Target, a lysozyme inhibitor LprI-like N-terminal domain-containing protein from Deinococcus: MQRMLRNFTAAVLVAAGMTAGGTAQAQNNCNTPGNSFEDVYCLSKVFVKADDDLNVAYQKLLKRLSPRAQATLRRTQRAWVSARNTDCTATDSKMGDIIYIGCAVDRTTARTNFLNDRYRECISSGCQPAKLNE

Starting nanobody binder, numbered sequentially along the chain: QVQLQESGGGLVEAGGSLRLSCLGSGLTVSFIDIGWFRQAPGKEREFVASISNSGSSTNYADSVKGRFTISRDNAKNTVYLQMSSLKPEDTAVYYCAGLRDNTGLVWGQGTQVTVSS

Folding the sequences together gives this model.
Amino acid sequence: MQRMLRNFTAAVLVAAGMTAGGTAQAQNNCNTPGNSFEDVYCLSKVFVKADDDLNVAYQKLLKRLSPRAQATLRRTQRAWVSARNTDCTATDSKMGDIIYIGCAVDRTTARTNFLNDRYRECISSGCQPAKLNE
Amino acid sequence: QVQLQESGGGLVEAGGSLRLSCLGSGLTVSFIDIGWFRQAPGKEREFVASISNSGSSTNYADSVKGRFTISRDNAKNTVYLQMSSLKPEDTAVYYCAGLRDNTGLVWGQGTQVTVSS
């Protein structure tokens, strides 16, 4: 399951030659009249960027945490990745393995915001380890 | 596991022709829209052509209109891209893609097309 989203991400990166230039707002215009293939491919690039941003946010937060809090975050982040895979993919007898890219983008962006909130706490009033259990 | 398999790529002289095939190996192509993308070195992957699951609707990038034809043979579980009047600018890795309900793309592994001048 995690492999499916990771394989999709890797294929898009290699195929698209993705650059780090886009923002979430710049990508939001994935509406090409008369061409759903271009729209979905555009969203795939948005997902690659969103997943990169998630990984950056995760690593930044880890560096601010005590060893015990790091262990908690590693565990809950692995669980979250697994849940994203479960919720945003399906296997269909006729279509094969399907990735619902809009689902993946939305979930990944929300988690990045969550991790950034925890980071901002760490650099201001202090880390909130109890919140890492989400 | 590969669900779409491209074949038919190779080296061809400018002005020549090639037919690419996209075989469904883990899915039934008659239930999905099939498209072709291509990626030249150092460039983003770009749309080339698509055909609806029924075969009644096709779409082409402006750069290939009149030279490329997409077609479907559901009995063979295969979609074809007939490429004619090939130019050096057509040199790329060509990827087959499947699309259902505007949700996500299933990609093949790609086949290299090289057009010599």
């Amino acid at each position: 399951m995690q492999r499916m989203l990771r394989n999709f991400t890797a294929a898009v990166l290699v195929a698209a030659g993705m650059t780090a230039g886009g923002t979430a707002q710049a990508q939001n215009n994935c509406n090409t009249p008369g061409n759903s293939f271009e729209d979905v491919y555009c969203l795939s690039k948005v997902f690659v960027k969103a997943d990169d941003d998630l990984n950056v946010a995760y690593q930044k937060l880890l560096k601010r945490l005590s060893p015990r809090a790091q262990a908690t975050l590693r565990r809950t982040q692995r669980a979250w990745v697994s849940a994203r895979n479960t919720d945003c993919t399906a296997t269909d007898s006729k279509m094969g393995d399907i990735i619902y890219i809009g689902c993946a983008v939305d979930r990944t962006t929300a988690r990045t915001n969550f991790l950034n909130d925890r980071y901002r706490e760490c650099i201001s009033s202090g880390c909130q380890p109890a919140k890492l259990n989400e | 596991q590969v669900q779409l398999q491209e074949s038919g790529g190779g080296l061809v002289e400018a002005g020549g022709s090639l037919r690419l095939s996209c075989l469904g190996s883990g899915l039934t192509v008659s239930f999905i829209d099939i498209g072709w993308f291509r990626q030249a070195p150092g460039k983003e992957r770009e749309f080339v052509a698509s055909i609806s699951n029924s075969g009644s609707s096709t779409n082409y990038a402006d750069s290939v209109k009149g030279r490329f034809t997409i077609s479907r043979d559901n009995a063979k579980n295969t979609v074809y891209l007939q490429m004619s009047s090939l130019k050096p600018e057509d040199t790329a890795v060509y990827y087959c893609a499947g699309l259902r309900d505007n949700t996500g793309l299933v990609w093949g592994q790609g086949t290299q097309v090289t057009v010599s001048s």

All structures and effects described here are computed predictions, and none has been checked by experiment.

## Mutant 1: I34T+L105F

In the binder, CDR1 residue I34 only grazes target F37, while CDR3 residue L105 lies against target F37, V40 and Y41. The double mutant scores below the starting sequence, which remains the parent sequence.

T34 stays marginal. F105 keeps target F37 and V40, but both it and binder W107 lose target Y41, which gains a hydrogen bond to the backbone of binder R45. A rigid ring may fit this helical surface less well than leucine, although neither mutation is isolated.

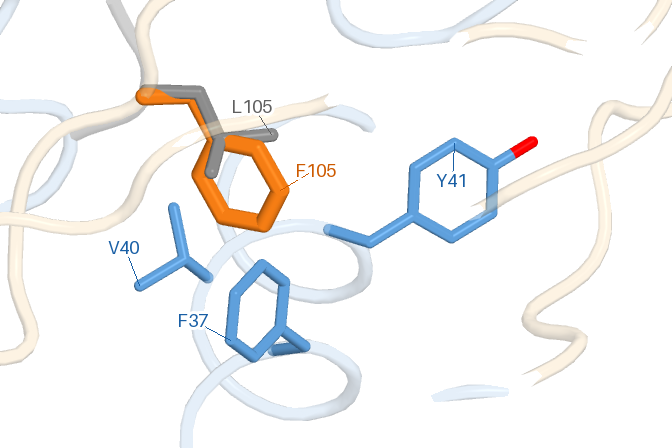
L105F beside target F37, V40 and Y41, with the old side chain in gray, the new one in orange and target residues in blue. These views use one predicted model apiece and draw its polar contacts as dashes; the description keeps to bonds found in a majority of the models.

## Mutant 2: L99R

Binder L99, in CDR3, touches target S36, F37 and V40. Arginine here is predicted to stabilize the complex, and L99R enters the parent sequence.

R99 retains target F37 and V40, and binder V106 now reaches target M95. Binder Q3 loses its hydrogen bond to the target D97 backbone, and binder A97 leaves target F37. Arginine's aliphatic stem may replace leucine while its charged tip tolerates solvent, but the contacts do not clearly explain the gain.

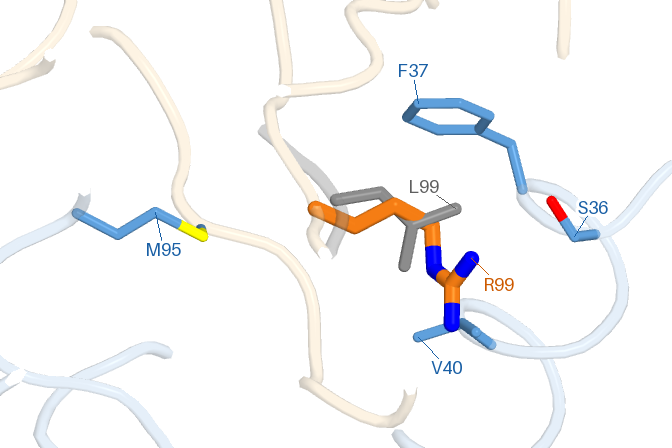
L99R with target S36, F37, V40 and M95.

## Mutant 3: T103M

In the parent sequence, CDR3 residue T103 rests against target I98. The predicted effect of methionine is negative, so threonine stays.

M103 adds target M95, and binder Q3 reconnects with target G96 and the D97 backbone. These additions do not account for the result; one possibility is that β-branched threonine better supports an extended backbone beside the target strand.

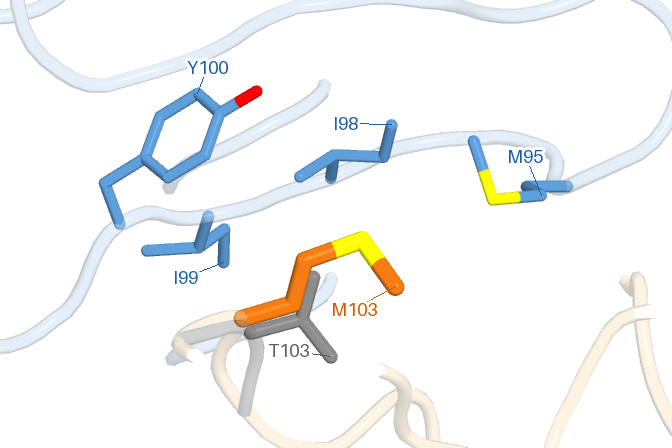
T103M with target M95, I98, I99 and Y100.

## Mutant 4: T28L

The backbone of binder T28, in CDR1, hydrogen-bonds to the backbone of target K94. Leucine is predicted to be strongly deleterious and is dropped.

The mutant cannot be placed reliably on the target, so its contacts are unknown. Leucine could in principle make the same backbone bond, which suggests that threonine's small, polar side chain helps shape the loop.

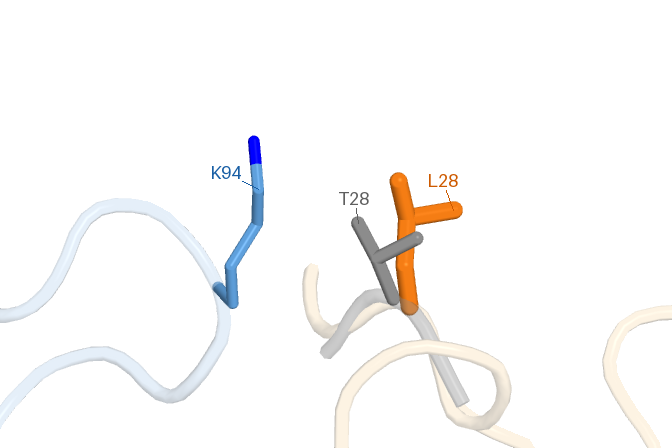
T28L near target K94, with the mutant laid onto the parent's pose.

## Mutant 5: I32Y

Binder I32, also in CDR1, makes a hydrophobic contact with target M95. The tyrosine mutant comes out far behind in the prediction, leaving the parent sequence unchanged.

No dependable binding arrangement emerges. The larger ring may be difficult to accommodate beside target M95.

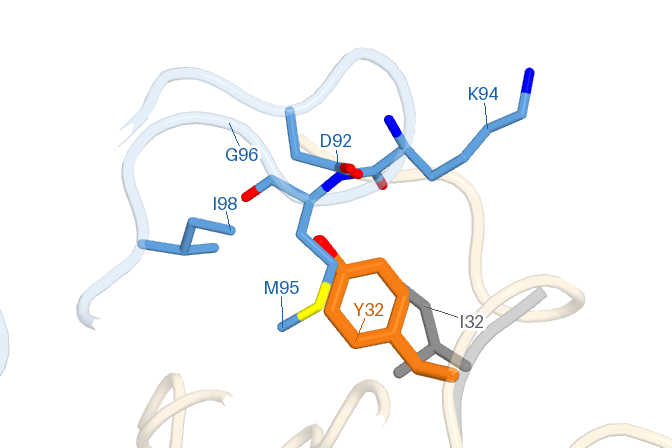
I32Y overlaid on the parent's pose, with target D92, K94, M95, G96 and I98.

## Mutant 6: I32Y+I34M

Both mutations fall in CDR1, where I32 contacts target M95 and I34 sits at the edge of target F37. The pair scores far below the parent sequence and is not kept.

The binder's placement is again uncertain. Since I32Y behaves this way alone, tyrosine is probably sufficient to explain the drop, and I34M does not rescue it.

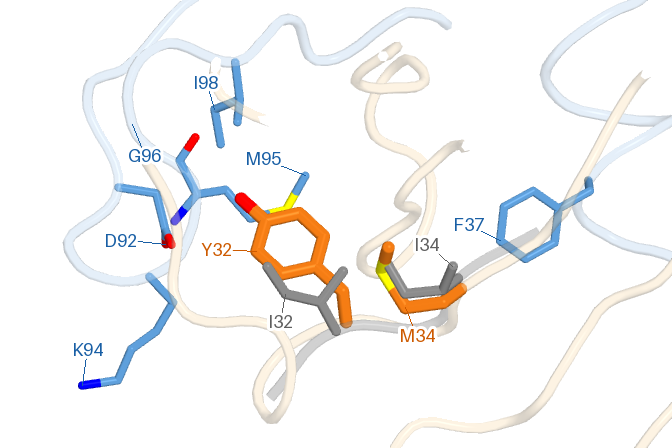
I32Y+I34M superimposed on the parent's pose, with target residues including F37, K94 and M95.

## Mutant 7: I34M+G104A

Binder I34 has only a glancing contact with target F37, and CDR3 residue G104 shares a backbone hydrogen bond with target I99. Together the mutations are predicted to be beneficial, and both are carried forward.

A104 preserves that bond and adds side-chain contact with target F8 and I99, while M34 remains peripheral. Binder Q39 gains hydrogen bonds to the backbones of target V14 and A15, and binder T28 settles against target K94. In exchange, binder F37 and R45 lose target Y41, and binder R100 loses its salt bridge to target D92. Alanine's methyl group plausibly fills a small hydrophobic gap, though the credit cannot be divided between the mutations.

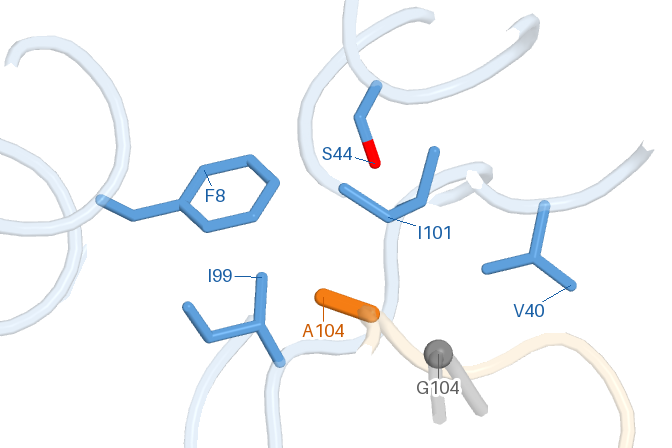
G104A among target F8, V40, S44, I99 and I101.

## Mutant 8: R99L

Binder R99 now contacts target S36, F37 and V40, and this mutation restores the starting leucine. The reversion is predicted to destabilize the complex, so arginine is retained.

L99 touches the same residues, and binder F37 recovers target Y41. Arginine is thus preferred in both backgrounds, for a reason the contacts do not reveal.

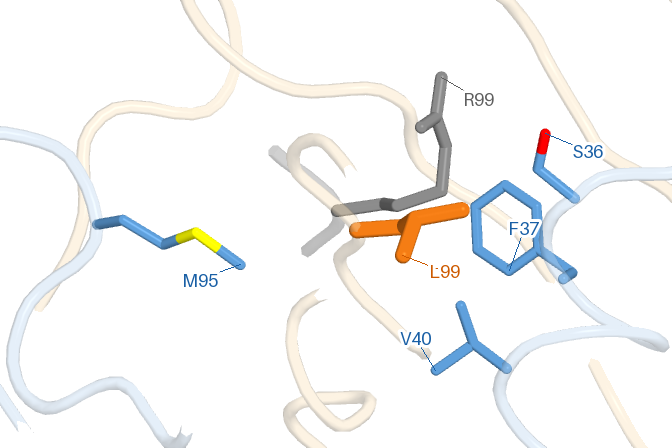
R99L with target S36, F37, V40 and M95.

## Mutant 9: I32Y

In the current parent sequence, I32 has no persistent contact with the target. Tyrosine comes out behind in the prediction and is set aside.

This time Y32 has a defined position, lying against target M95 and hydrogen-bonding to its backbone. Binder F37 and R45 regain target Y41, and binder R99 bonds to target S36. However, binder L27 loses target M95, binder T28 loses its packing against target K94, and binder Q39 loses its bond to target V14. The ring may gain its place at the expense of its CDR1 neighbors.

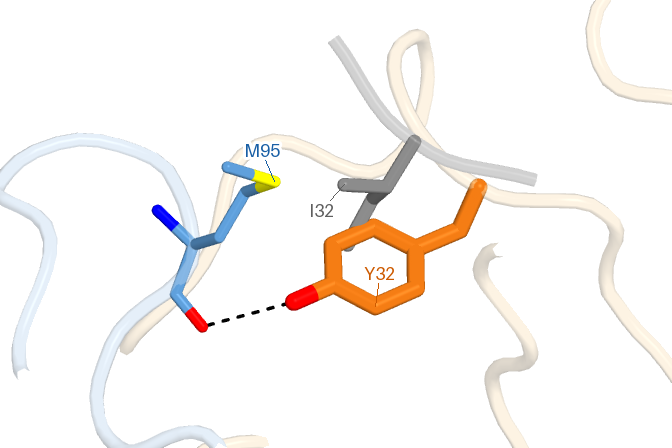
I32Y beside target M95.

## Mutant 10: L27D+D33G

In CDR1, L27 leans on target M95 and D33 on target F37. The predicted effect is strongly negative, and neither mutation is kept.

D27 contacts target K94 instead, and G33 hardly reaches target F37. Binder V2 and S30 move onto target M95, but binder T28 and F31 lose target K94, including the backbone hydrogen bond. Replacing a hydrophobic residue with a charge and adding a flexible glycine could each rearrange the loop.

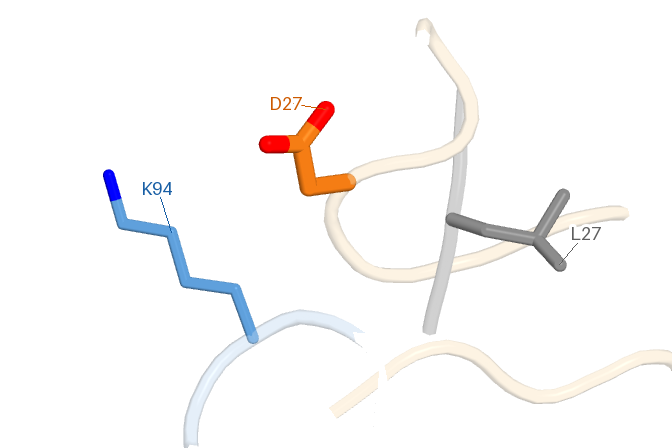
L27D near target K94, with the parent binder laid onto the mutant's pose.

## Mutant 11: A97I

Binder A97, at the base of CDR3, sits against target F37. Isoleucine scores far below the parent sequence, so alanine stays.

I97 still touches target F37. Binder F37 gains target Y41 and binder R99 bonds to target S36, while binder Q39 loses its packing against target A15. These modest shifts do not explain so large a drop, but the branched side chain may crowd the space that receives the target's ring.

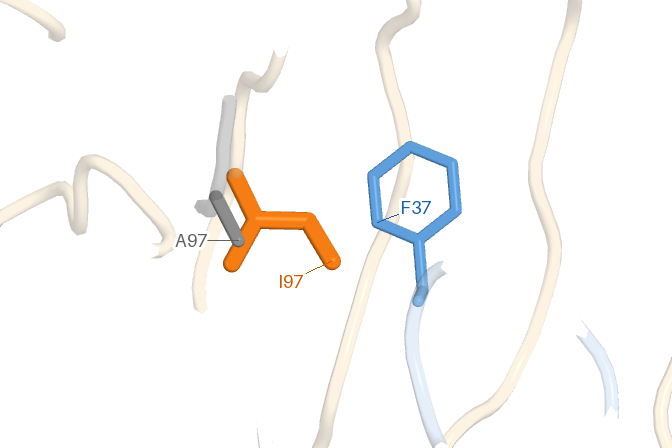
A97I beside target F37.

## Mutant 12: N102G

CDR3 residue N102 only brushes target I101. Glycine comes out ahead in the prediction and joins the parent sequence.

G102 forms a backbone-to-backbone hydrogen bond with target I101, and binder F37 regains target Y41. Glycine can adopt backbone angles that are costly for other residues, which probably lets CDR3 extend the pairing already made between binder A104 and target I99.

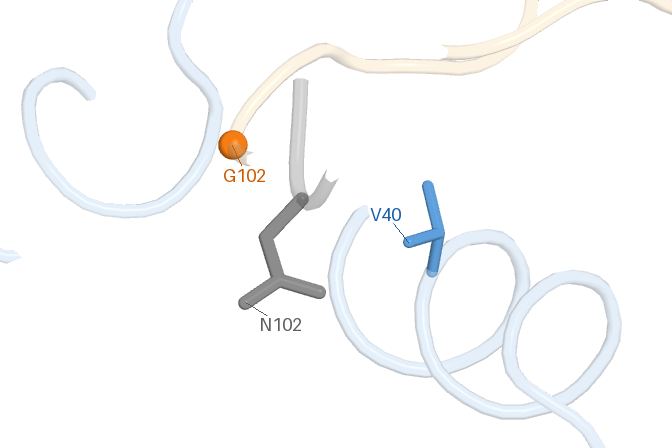
N102G with target V40.

## Mutant 13: I32W

In this parent sequence, I32 lies against target M95. Tryptophan is predicted to destabilize the complex greatly and is discarded.

W32 keeps that contact, and binder T28, T103 and A104 add interactions with target K94, Y100 and I101, respectively. In the framework, however, Q39 loses its bonds to target V14 and A15, and E44 leaves target A16. As with tyrosine, a large ring here seems to disturb the fit elsewhere.

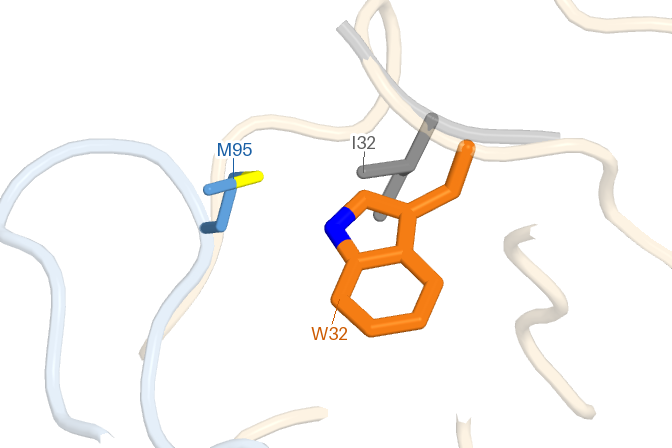
I32W beside target M95.

## Mutant 14: D33M+G98L

Binder D33 contacts target F37, which CDR3 residue G98 only skims. The combination is predicted to be highly deleterious, and the parent sequence stands.

The prediction does not settle on a trustworthy complex. Added bulk around target F37 or loss of the aspartate could be responsible, and this mutant cannot distinguish them.

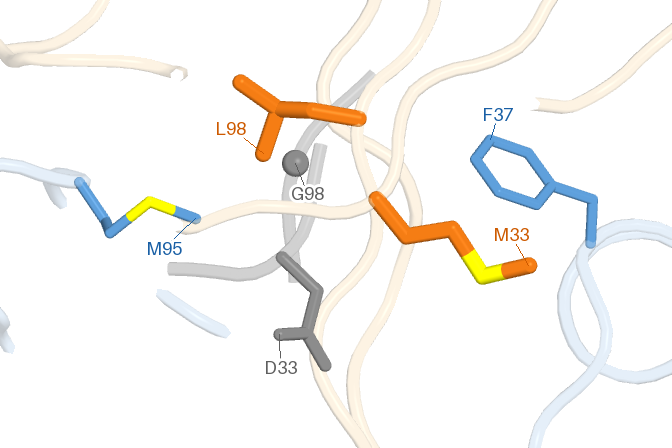
D33M+G98L with target F37 and M95.

## Mutant 15: D33I

Here binder D33, which borders target F37, changes alone. Isoleucine comes out far behind in the prediction and is not adopted.

There is no reliable bound structure to inspect. An aromatic neighbor evidently does not guarantee that a hydrophobic residue will suit; aspartate's polarity or shape may matter to the binder's local conformation.

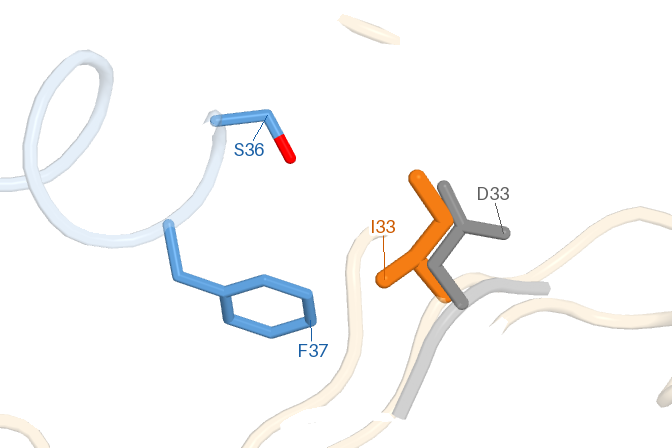
D33I placed on the parent's pose, with target S36 and F37.

## Mutant 16: G102L

Binder G102 pairs through its backbone with target I101. Leucine scores far below the parent sequence, so glycine remains.

L102 loses the hydrogen bond and makes only faint contact with target V40, I99, Y100 and I101. Binder W107 gains target A15, but binder Q39 loses its bonds to target V14 and A15, and binder E44 loses target A16. With asparagine also behind glycine, backbone freedom or lack of space probably governs this position.

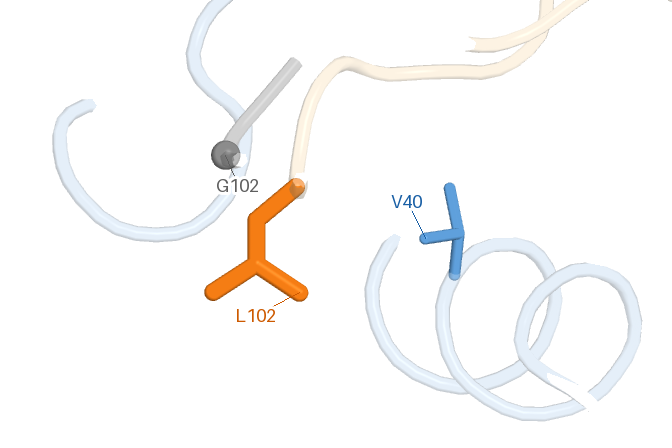
G102L with target V40.

## Mutant 17: D33K

This mutation reverses the charge of binder D33, next to target F37. The predicted effect is negative, and aspartate is kept.

K33 maintains the contact. Binder R99 gains a hydrogen bond to the backbone of target N35, while binder F47 loses touch with that residue. The penalty is smaller than for isoleucine, perhaps because a flexible, charged side chain is easier to accommodate than a branched, nonpolar one.

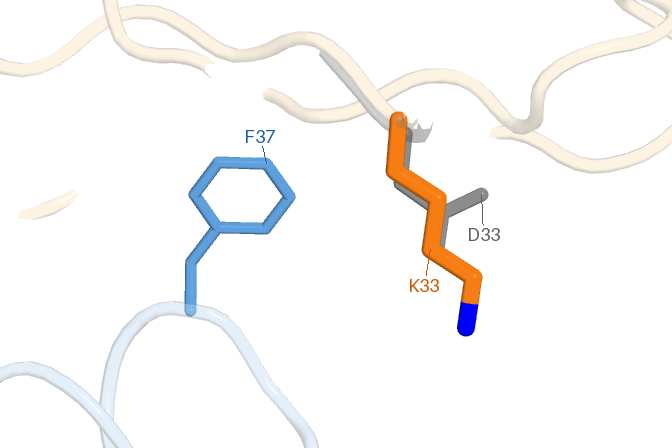
D33K beside target F37.

## Mutant 18: F31Y+T103F

CDR1 residue F31 rests on target K94, and CDR3 residue T103 on target I98. The pair is predicted to be strongly deleterious and is not carried forward.

Both new rings add target M95, F103 also reaches target Y100, and binder R45 gains target Y41. Meanwhile, binder Q39 loses its bond to target V14, and binder E44 loses both target A16 and its hydrogen bond to target Y41. Extra bulk along the target strand may shift the framework. That would agree with T103M, but F31Y could also contribute.

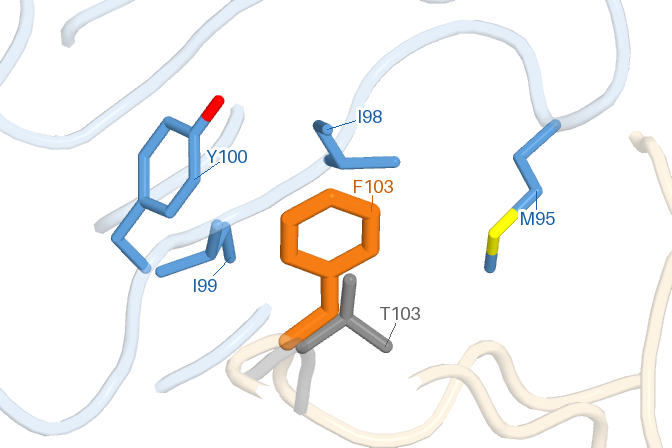
T103F with target M95, I98, I99 and Y100.

## Final sequence

The best design overall carries I34M+L99R+N102G+G104A. It scores far above the starting sequence, and its interface is predicted with confidence.

Final nanobody: QVQLQESGGGLVEAGGSLRLSCLGSGLTVSFIDMGWFRQAPGKEREFVASISNSGSSTNYADSVKGRFTISRDNAKNTVYLQMSSLKPEDTAVYYCAGRRDGTALVWGQGTQVTVSS

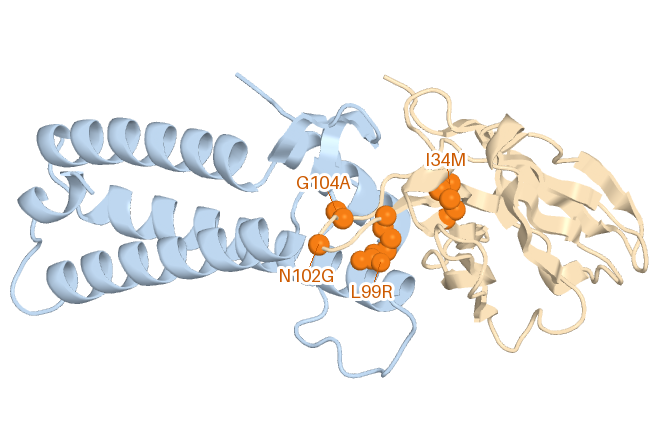
The whole final complex, with the target in pale blue, the binder in pale orange and side chains that differ from the start as orange spheres.

## What this target wants from a binder

The predictions favor a binder that surrounds the target's helical F37, V40 and Y41, using D33 in CDR1, S50 in CDR2, A97, R99 and L105 in CDR3, and the framework aromatics F37, F47 and W107. Among the residues compared, they prefer aspartate at binder position 33, a small side chain at 97, arginine at 99 and, less certainly, leucine at 105.

Along target I98 to I101, they favor backbone pairing with compact binder residues: glycine at 102, threonine at 103 and alanine at 104, the last seen only together with M34. Target K94 and M95 are held by binder L27, T28, F31, I32 and R100, with threonine preferred over leucine at 28 and isoleucine over large aromatics at 32. The binder's framework supplies polar anchors: Q39 and R45 bond to the target backbone around A15, and binder E44 forms a salt bridge with target K45.

The predictions argue against added bulk at binder positions 28, 32, 97, 102 and 103, and against replacing binder D33. A larger side chain often touches more of the target yet scores lower, particularly when hydrogen bonds elsewhere in the interface are lost.